Mutating a minibinder against a SnoaL-like protein

The target is a bacterial SnoaL-like domain-containing protein.

Target sequence: MEGVPSTLLGKMYQEHIQYLLDKDIEGILNNQYTEDALLISSFTKEPQYFKGREQLKEHFQGILAIENLQTEVTFWAETDDPQTLMIVEAITMKTPEGEAKMRFADSWVLRDGKIAIHFAGMTQYPDGSVA

Starting binder sequence: MNKLGFTDEEALSILRSIAKQLGMKIPDEMKRKIIALAQKDPEVRELLRFALRAAAQNPGIVKPQKVVFRLILQYLIKQVKEYEAQ

This is the structural model for those sequences.
Amino acid sequence: MEGVPSTLLGKMYQEHIQYLLDKDIEGILNNQYTEDALLISSFTKEPQYFKGREQLKEHFQGILAIENLQTEVTFWAETDDPQTLMIVEAITMKTPEGEAKMRFADSWVLRDGKIAIHFAGMTQYPDGSVA
Amino acid sequence: MNKLGFTDEEALSILRSIAKQLGMKIPDEMKRKIIALAQKDPEVRELLRFALRAAAQNPGIVKPQKVVFRLILQYLIKQVKEYEAQ
Repeated sequence: MEGVPSTLLGKMYQEHIQYLLDKDIEGILNNQYTEDALLISSFTKEPQYFKGREQLKEHFQGILAIENLQTEVTFWAETDDPQTLMIVEAITMKTPEGEAKMRFADSWVLRDGKIAIHFAGMTQYPDGSVA
Repeated sequence: MNKLGFTDEEALSILRSIAKQLGMKIPDEMKRKIIALAQKDPEVRELLRFALRAAAQNPGIVKPQKVVFRLILQYLIKQVKEYEAQ
């Protein structure tokens, strides 16, 4: 995948995208997130907070409507101890009305090989407004 | 030993830098409260440590990750306010 290195986190990111494409909520939560994970999102312009398996499940169920997800990673940084990932990505999806485009700044803090904290920050909304 | 991995002065200096890069006006009193709460609250500590380490190891990280750092600071401020309301 363009912009994604052949690191452990690079592989984990590709698997993450595949879980989303497969709409496999159980797979993503069981394999990639800690039981107590905290997800902070600005998908809506007001921040939303999801803590723990049940709330993360609600989050992912709410985004299942995303179809034909295409991503382009334009910034990638990893740190160690703890393992972290910080990325910027351009996202395109197709709707019956046409192509929708947005930009995300995503960050993961890992604990024991799973995501313990996830920041999903929309930097450009589909209407073109900037965060 | 400081559980955060930064002295209070180091943490404050980095927080000032992050806030400045974000254009966020956060009073120094609030920054000090965030640092103090991180000594007591493991979740706040984990989040603050992440932000401080990322910015310290790669000073150029804040700009491309501006929205993430803003979300972090907003959440940390929220945690201080909730703690004080108890």

Every structure and outcome here is a computed prediction, with no affinity measurement behind it.

Round 1. Binder E46, in helix 3, forms a salt bridge with target R111 and rests against I117. Would E46K tighten or loosen the predicted grip?

Result: Neither, likely, so the starting design stays. Lysine puts a positive charge beside R111 at no evident cost, suggesting that the bridge contributes little.

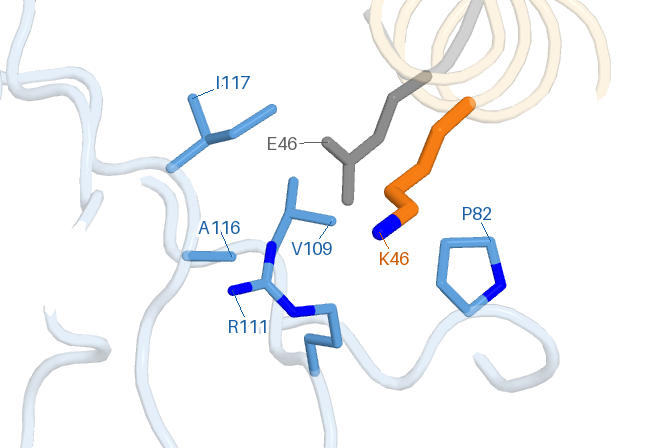
E46K near target R111 and I117, with the old side chain gray, the new one orange and target residues blue. Throughout, dashed lines are the polar contacts of just the one model drawn; the text counts only contacts that most of the models share.

Round 2. E46A trims away the glutamate that reaches target R111 and I117. How does its predicted affinity compare with the best design so far?

Result: It matches closely and is not kept. Alanine only grazes I117, while binder R49 gains a salt bridge with target D81, which may compensate.

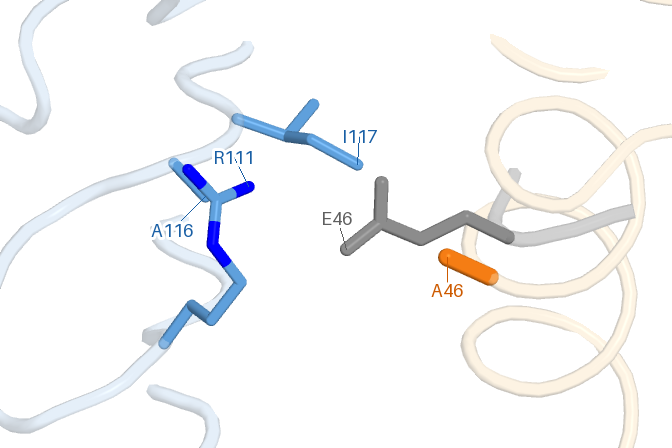
E46A beside target R111, A116 and I117.

Round 3. Binder L47 touches target I117 and F119, while binder L71, in helix 4, touches target I40, S42 and P47. Is pairing L47W with L71Y bad news for binding?

Result: Yes, predicted binding suffers, and both are dropped. The binder cannot be placed reliably. The larger rings may crowd the interface, but neither can be blamed alone.

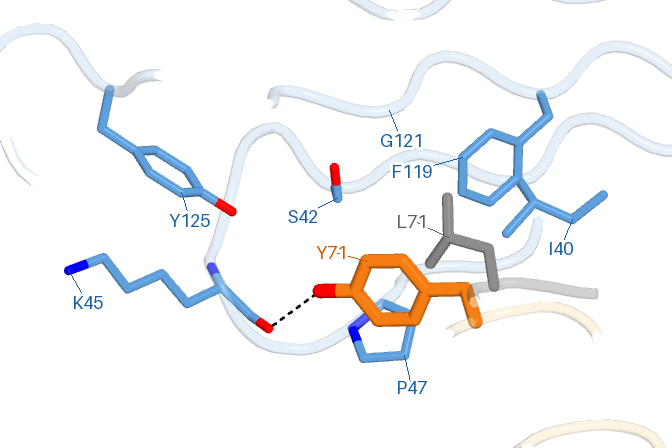
L71Y among target I40, S42, P47 and F119.

Round 4. Binder F69 lies against target M86. Would F69I strengthen or weaken the modelled hold?

Result: Probably neither, and F69 stays. Isoleucine makes no lasting target contact. Gains and losses elsewhere may balance: binder V68, for example, picks up M86 as binder F50 loses it.

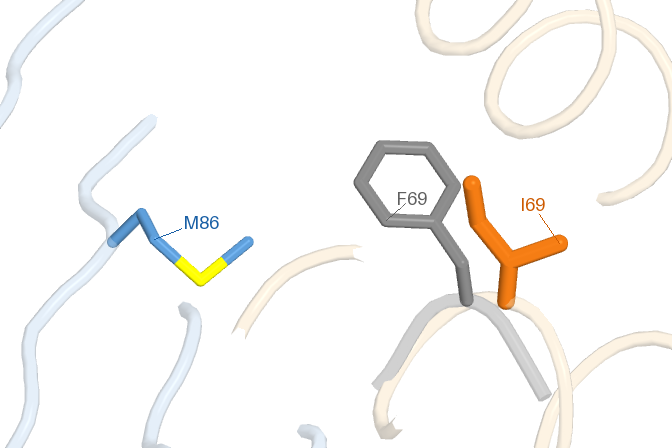
F69I next to target M86.

Round 5. Binder V68 sits against target strand residues A105, S107 and F119, and binder L71 against target I40, S42 and P47. How does V68Y with L71F compare in predicted affinity?

Result: It falls short of the best design so far and is set aside. No dependable binding arrangement emerges. Excess bulk is again plausible, at either position or both.

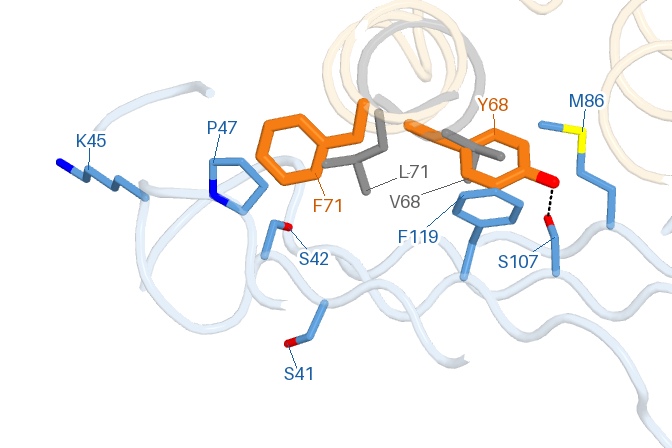
V68Y and L71F with target S42, P47, M86, S107 and F119.

Round 6. Binder R53 hydrogen-bonds to the backbone of target loop residues D80 and D81. Does R53K spell trouble for binding?

Result: No, the prediction is neutral, and R53 stays. Lysine keeps the backbone bond to D81 and forms a salt bridge with it, so either positive side chain seems to suit this acidic loop.

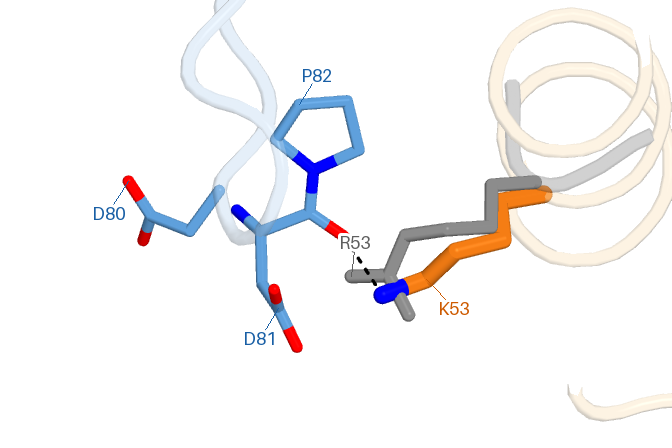
R53K beside target D80, D81 and P82.

Round 7. Would V68F alone, replacing the valine that meets target A105, S107 and F119, tighten or loosen the computed grip?

Result: Loosen it, so it is dropped. The modelled placement is again uncertain. With binder L71 unchanged, this suggests that position 68 has too little room for an aromatic ring.

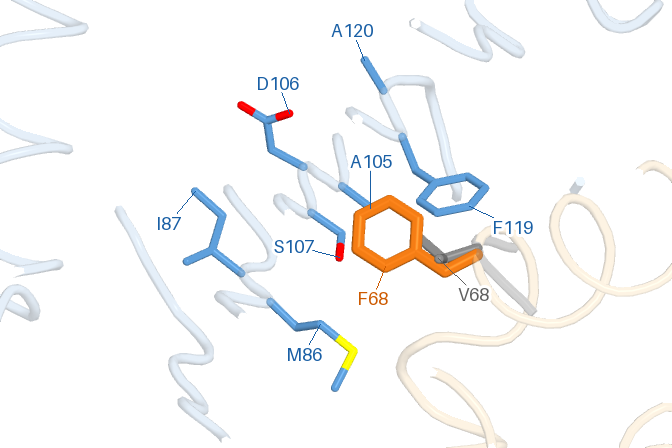
V68F among target M86, A105, S107 and F119.

Round 8. Binder E46 contacts target R111 and I117, while binder Q57 just brushes target T79. Where does E46A with Q57R stand in predicted affinity?

Result: About level with the best design so far, and neither is kept. Neither new side chain holds a target contact, a further hint that the E46 bridge is dispensable.

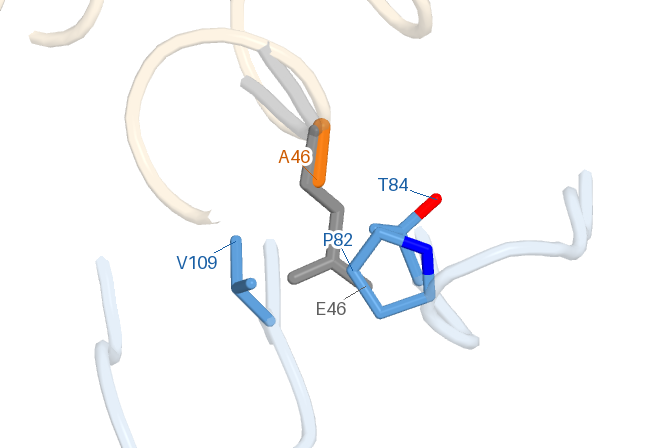
E46A near target P82, T84 and V109, with the old binder laid onto the new pose.

Round 9. Binder R70, in helix 4, only grazes target A131. Is R70I bad news for binding?

Result: No, it is neutral news in the prediction, and R70 stays. Isoleucine finds no consistent partner, so this position appears peripheral.

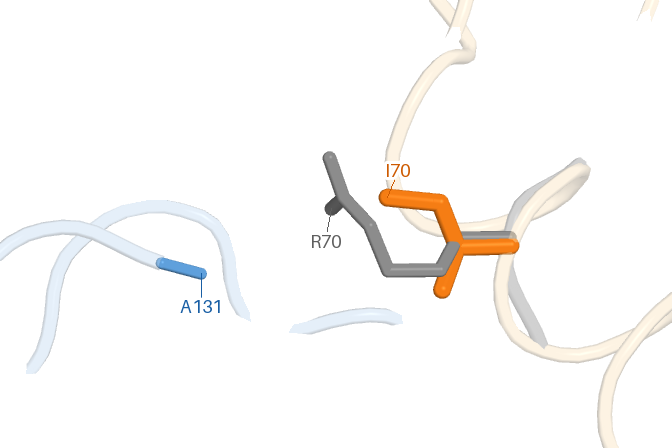
R70I near target A131.

Round 10. Binder R49 lightly touches target P82. Would R49K firm up or relax the predicted hold?

Result: Likely neither, so it is not kept. Lysine leans on P82 and forms a salt bridge with target D81, but binder F50 loses target F119, perhaps cancelling any gain.

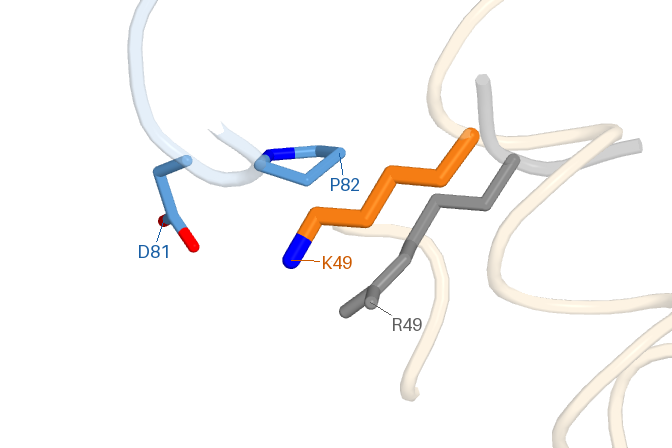
R49K beside target D81 and P82.

Round 11. Binder F50 nestles among target T84, M86, V109 and F119. How does F50Y compare with the best design so far?

Result: Its predicted affinity is much the same, and F50 stays. Tyrosine gives up F119 and hydrogen-bonds to target S107, while binder Q65 loses its own bond to that serine. This looks like an even trade.

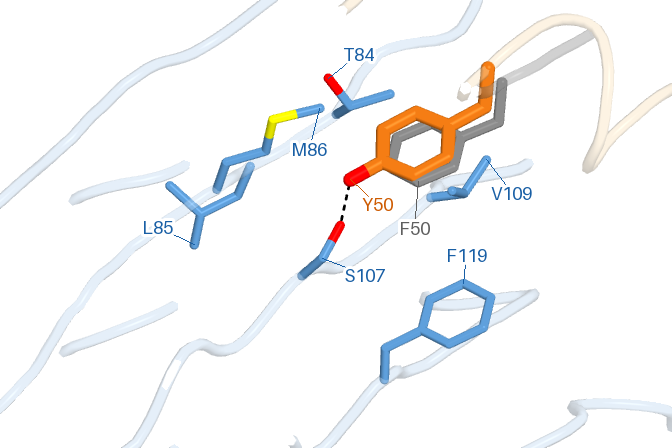
F50Y among target T84, M86, S107, V109 and F119.

Round 12. Binder Y75 covers target L38, I40 and Y49. Does removing its hydroxyl through Y75F hurt binding?

Result: No, predicted binding is about unchanged, and Y75 stays. Phenylalanine covers the same residues, suggesting that the ring does the work.

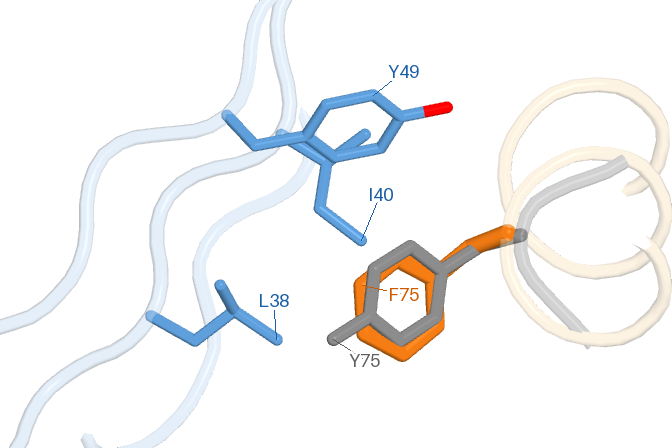
Y75F against target L38, I40 and Y49.

Round 13. V68D puts an acidic side chain where valine meets target A105, S107 and F119. Would it tighten or loosen the predicted grip?

Result: Tighten it, and V68D is carried forward. Aspartate keeps those contacts and hydrogen-bonds to the S107 side chain and the backbone of target S107 and G121. These bonds probably repay the cost of taking a charge out of water. Elsewhere, binder R49 pairs with target D81, binder L71 replaces binder F50 against target F119, and binder Q65 loses its S107 bond.

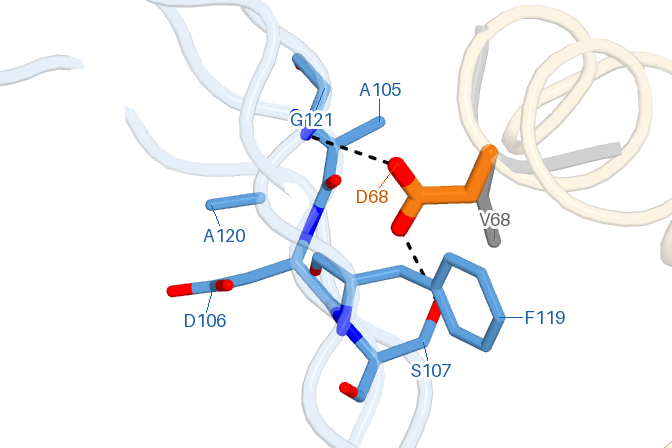
V68D among target A105, S107, F119 and G121.

Round 14. Binder L47, in helix 3, rests on target I117 and F119. How does adding L47I compare with V68D alone?

Result: It far outperforms that design in predicted affinity and is kept. Isoleucine touches the same residues, and binder F50 regains target F119. Branching nearer the backbone may improve the fit, though the contacts do not explain so large a gain.

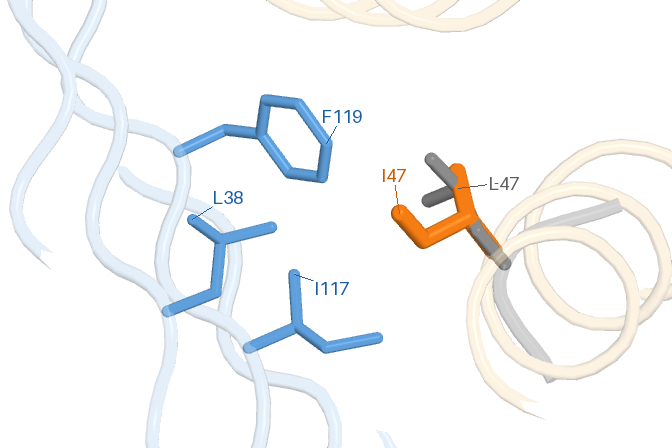
L47I beside target L38, I117 and F119.

Round 15. Binder F69 still lies against target M86. Is F69L bad news for binding?

Result: Yes, predicted binding suffers, so F69 stays. Leucine loses M86, binder F50 and L71 lose target F119, and binder R49 loses its bridge to target D81. F69I also gives up M86 yet is neutral in the starting design, so the cost may lie in these wider shifts or the changed background.

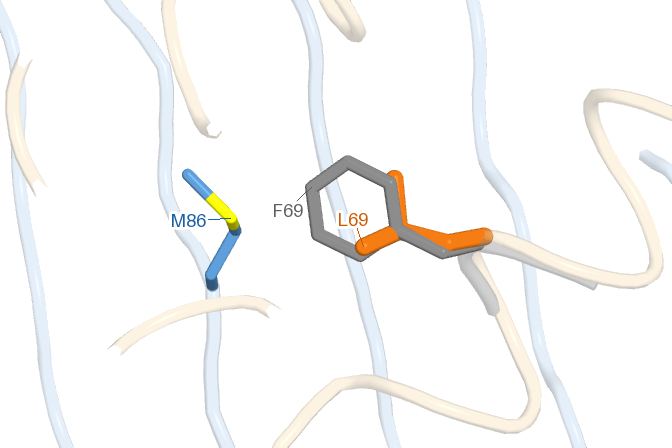
F69L next to target M86.

Round 16. Binder D68 touches target A105 and F119 and hydrogen-bonds to S107 and G121. Would D68G strengthen or weaken the modelled hold?

Result: Weaken it greatly, and D68 stays. Glycine only skims A105, and the hydrogen bonds vanish. Their loss is the likely cause, and glycine's flexibility may also unsettle helix 4.

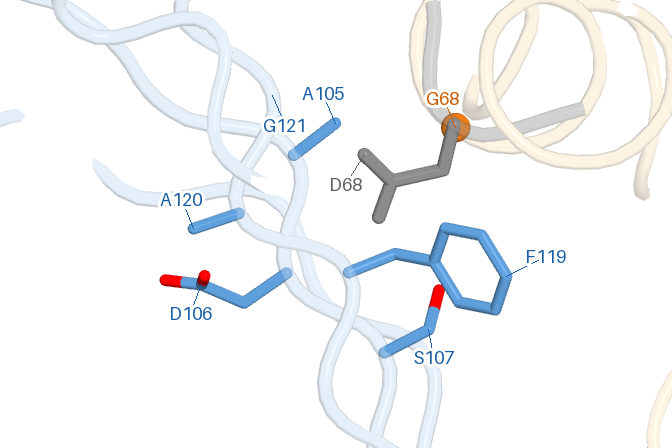
D68G among target A105, S107, F119 and G121.

Round 17. In helix 4, binder I72 touches target F119 and binder K78 lies along target Y49. How does I72A with K78L compare in predicted affinity?

Result: It outperforms the best design so far, and both are kept. Each retains its partner, while binder R53, A54 and D68 gain packing against target P82, M86 and S107, respectively, and binder L71 loses F119. Alanine may let the helices settle closer, and leucine may suit the tyrosine ring, but their contributions cannot be separated.

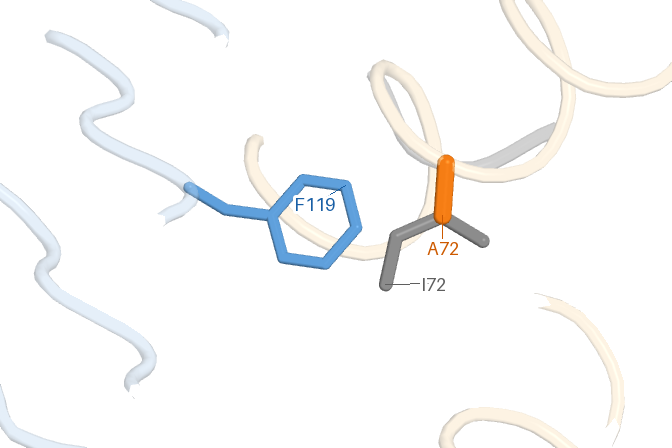
I72A beside target F119.

Round 18. Binder R49 and R53 both touch target D81 and P82 and hydrogen-bond to the D81 backbone, with R49 adding a salt bridge. Does R49L with R53F spell trouble?

Result: Yes, predicted binding falls, and both are dropped. Leucine has no stable contact, phenylalanine retains only P82, and binder Q57 loses target T79 and D80. The acidic loop probably needs polar partners, though neither mutation is tested alone.

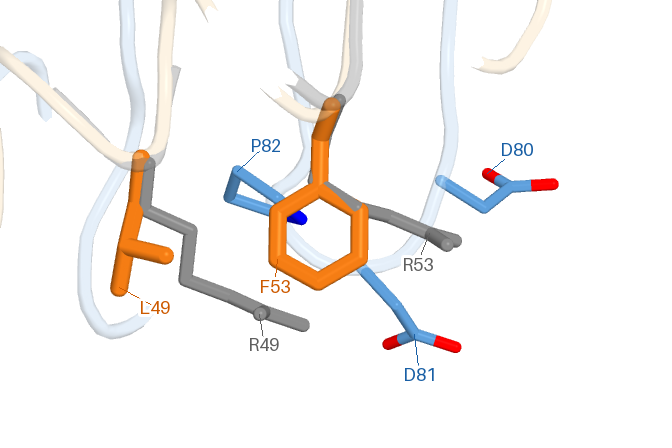
R49L and R53F beside target D80, D81 and P82.

The best design overall carries L47I, V68D, I72A and K78L. It is predicted to bind far better than the start, and its interface is modelled with confidence.

Final binder sequence: MNKLGFTDEEALSILRSIAKQLGMKIPDEMKRKIIALAQKDPEVREILRFALRAAAQNPGIVKPQKVDFRLALQYLILQVKEYEAQ

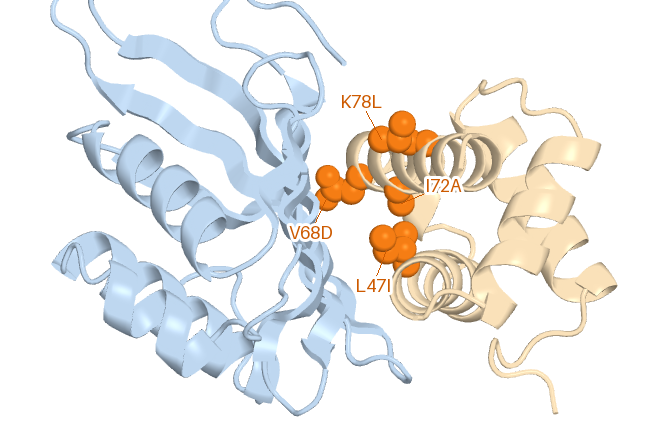
The whole final complex, with the target pale blue, the binder pale orange and side chains that differ from the start as orange spheres.

What does this target want from a binder? The predictions favor mostly hydrophobic packing across its strands, with a compact hydrogen-bond acceptor, aspartate, at binder position 68 facing target S107 and G121. They favor isoleucine at 47 against target I117, and alanine at 72 together with leucine at 78. Either phenylalanine or tyrosine serves at binder positions 50 and 75, while phenylalanine is the safest choice at 69. Positive side chains at 49 and 53 suit the loop around target D81, and binder positions 46 and 70 tolerate the substitutions tried.

The predictions argue against glycine or an aromatic ring at binder position 68, leucine at 69, large rings at 47 and 71 together, and hydrophobic replacements for both 49 and 53.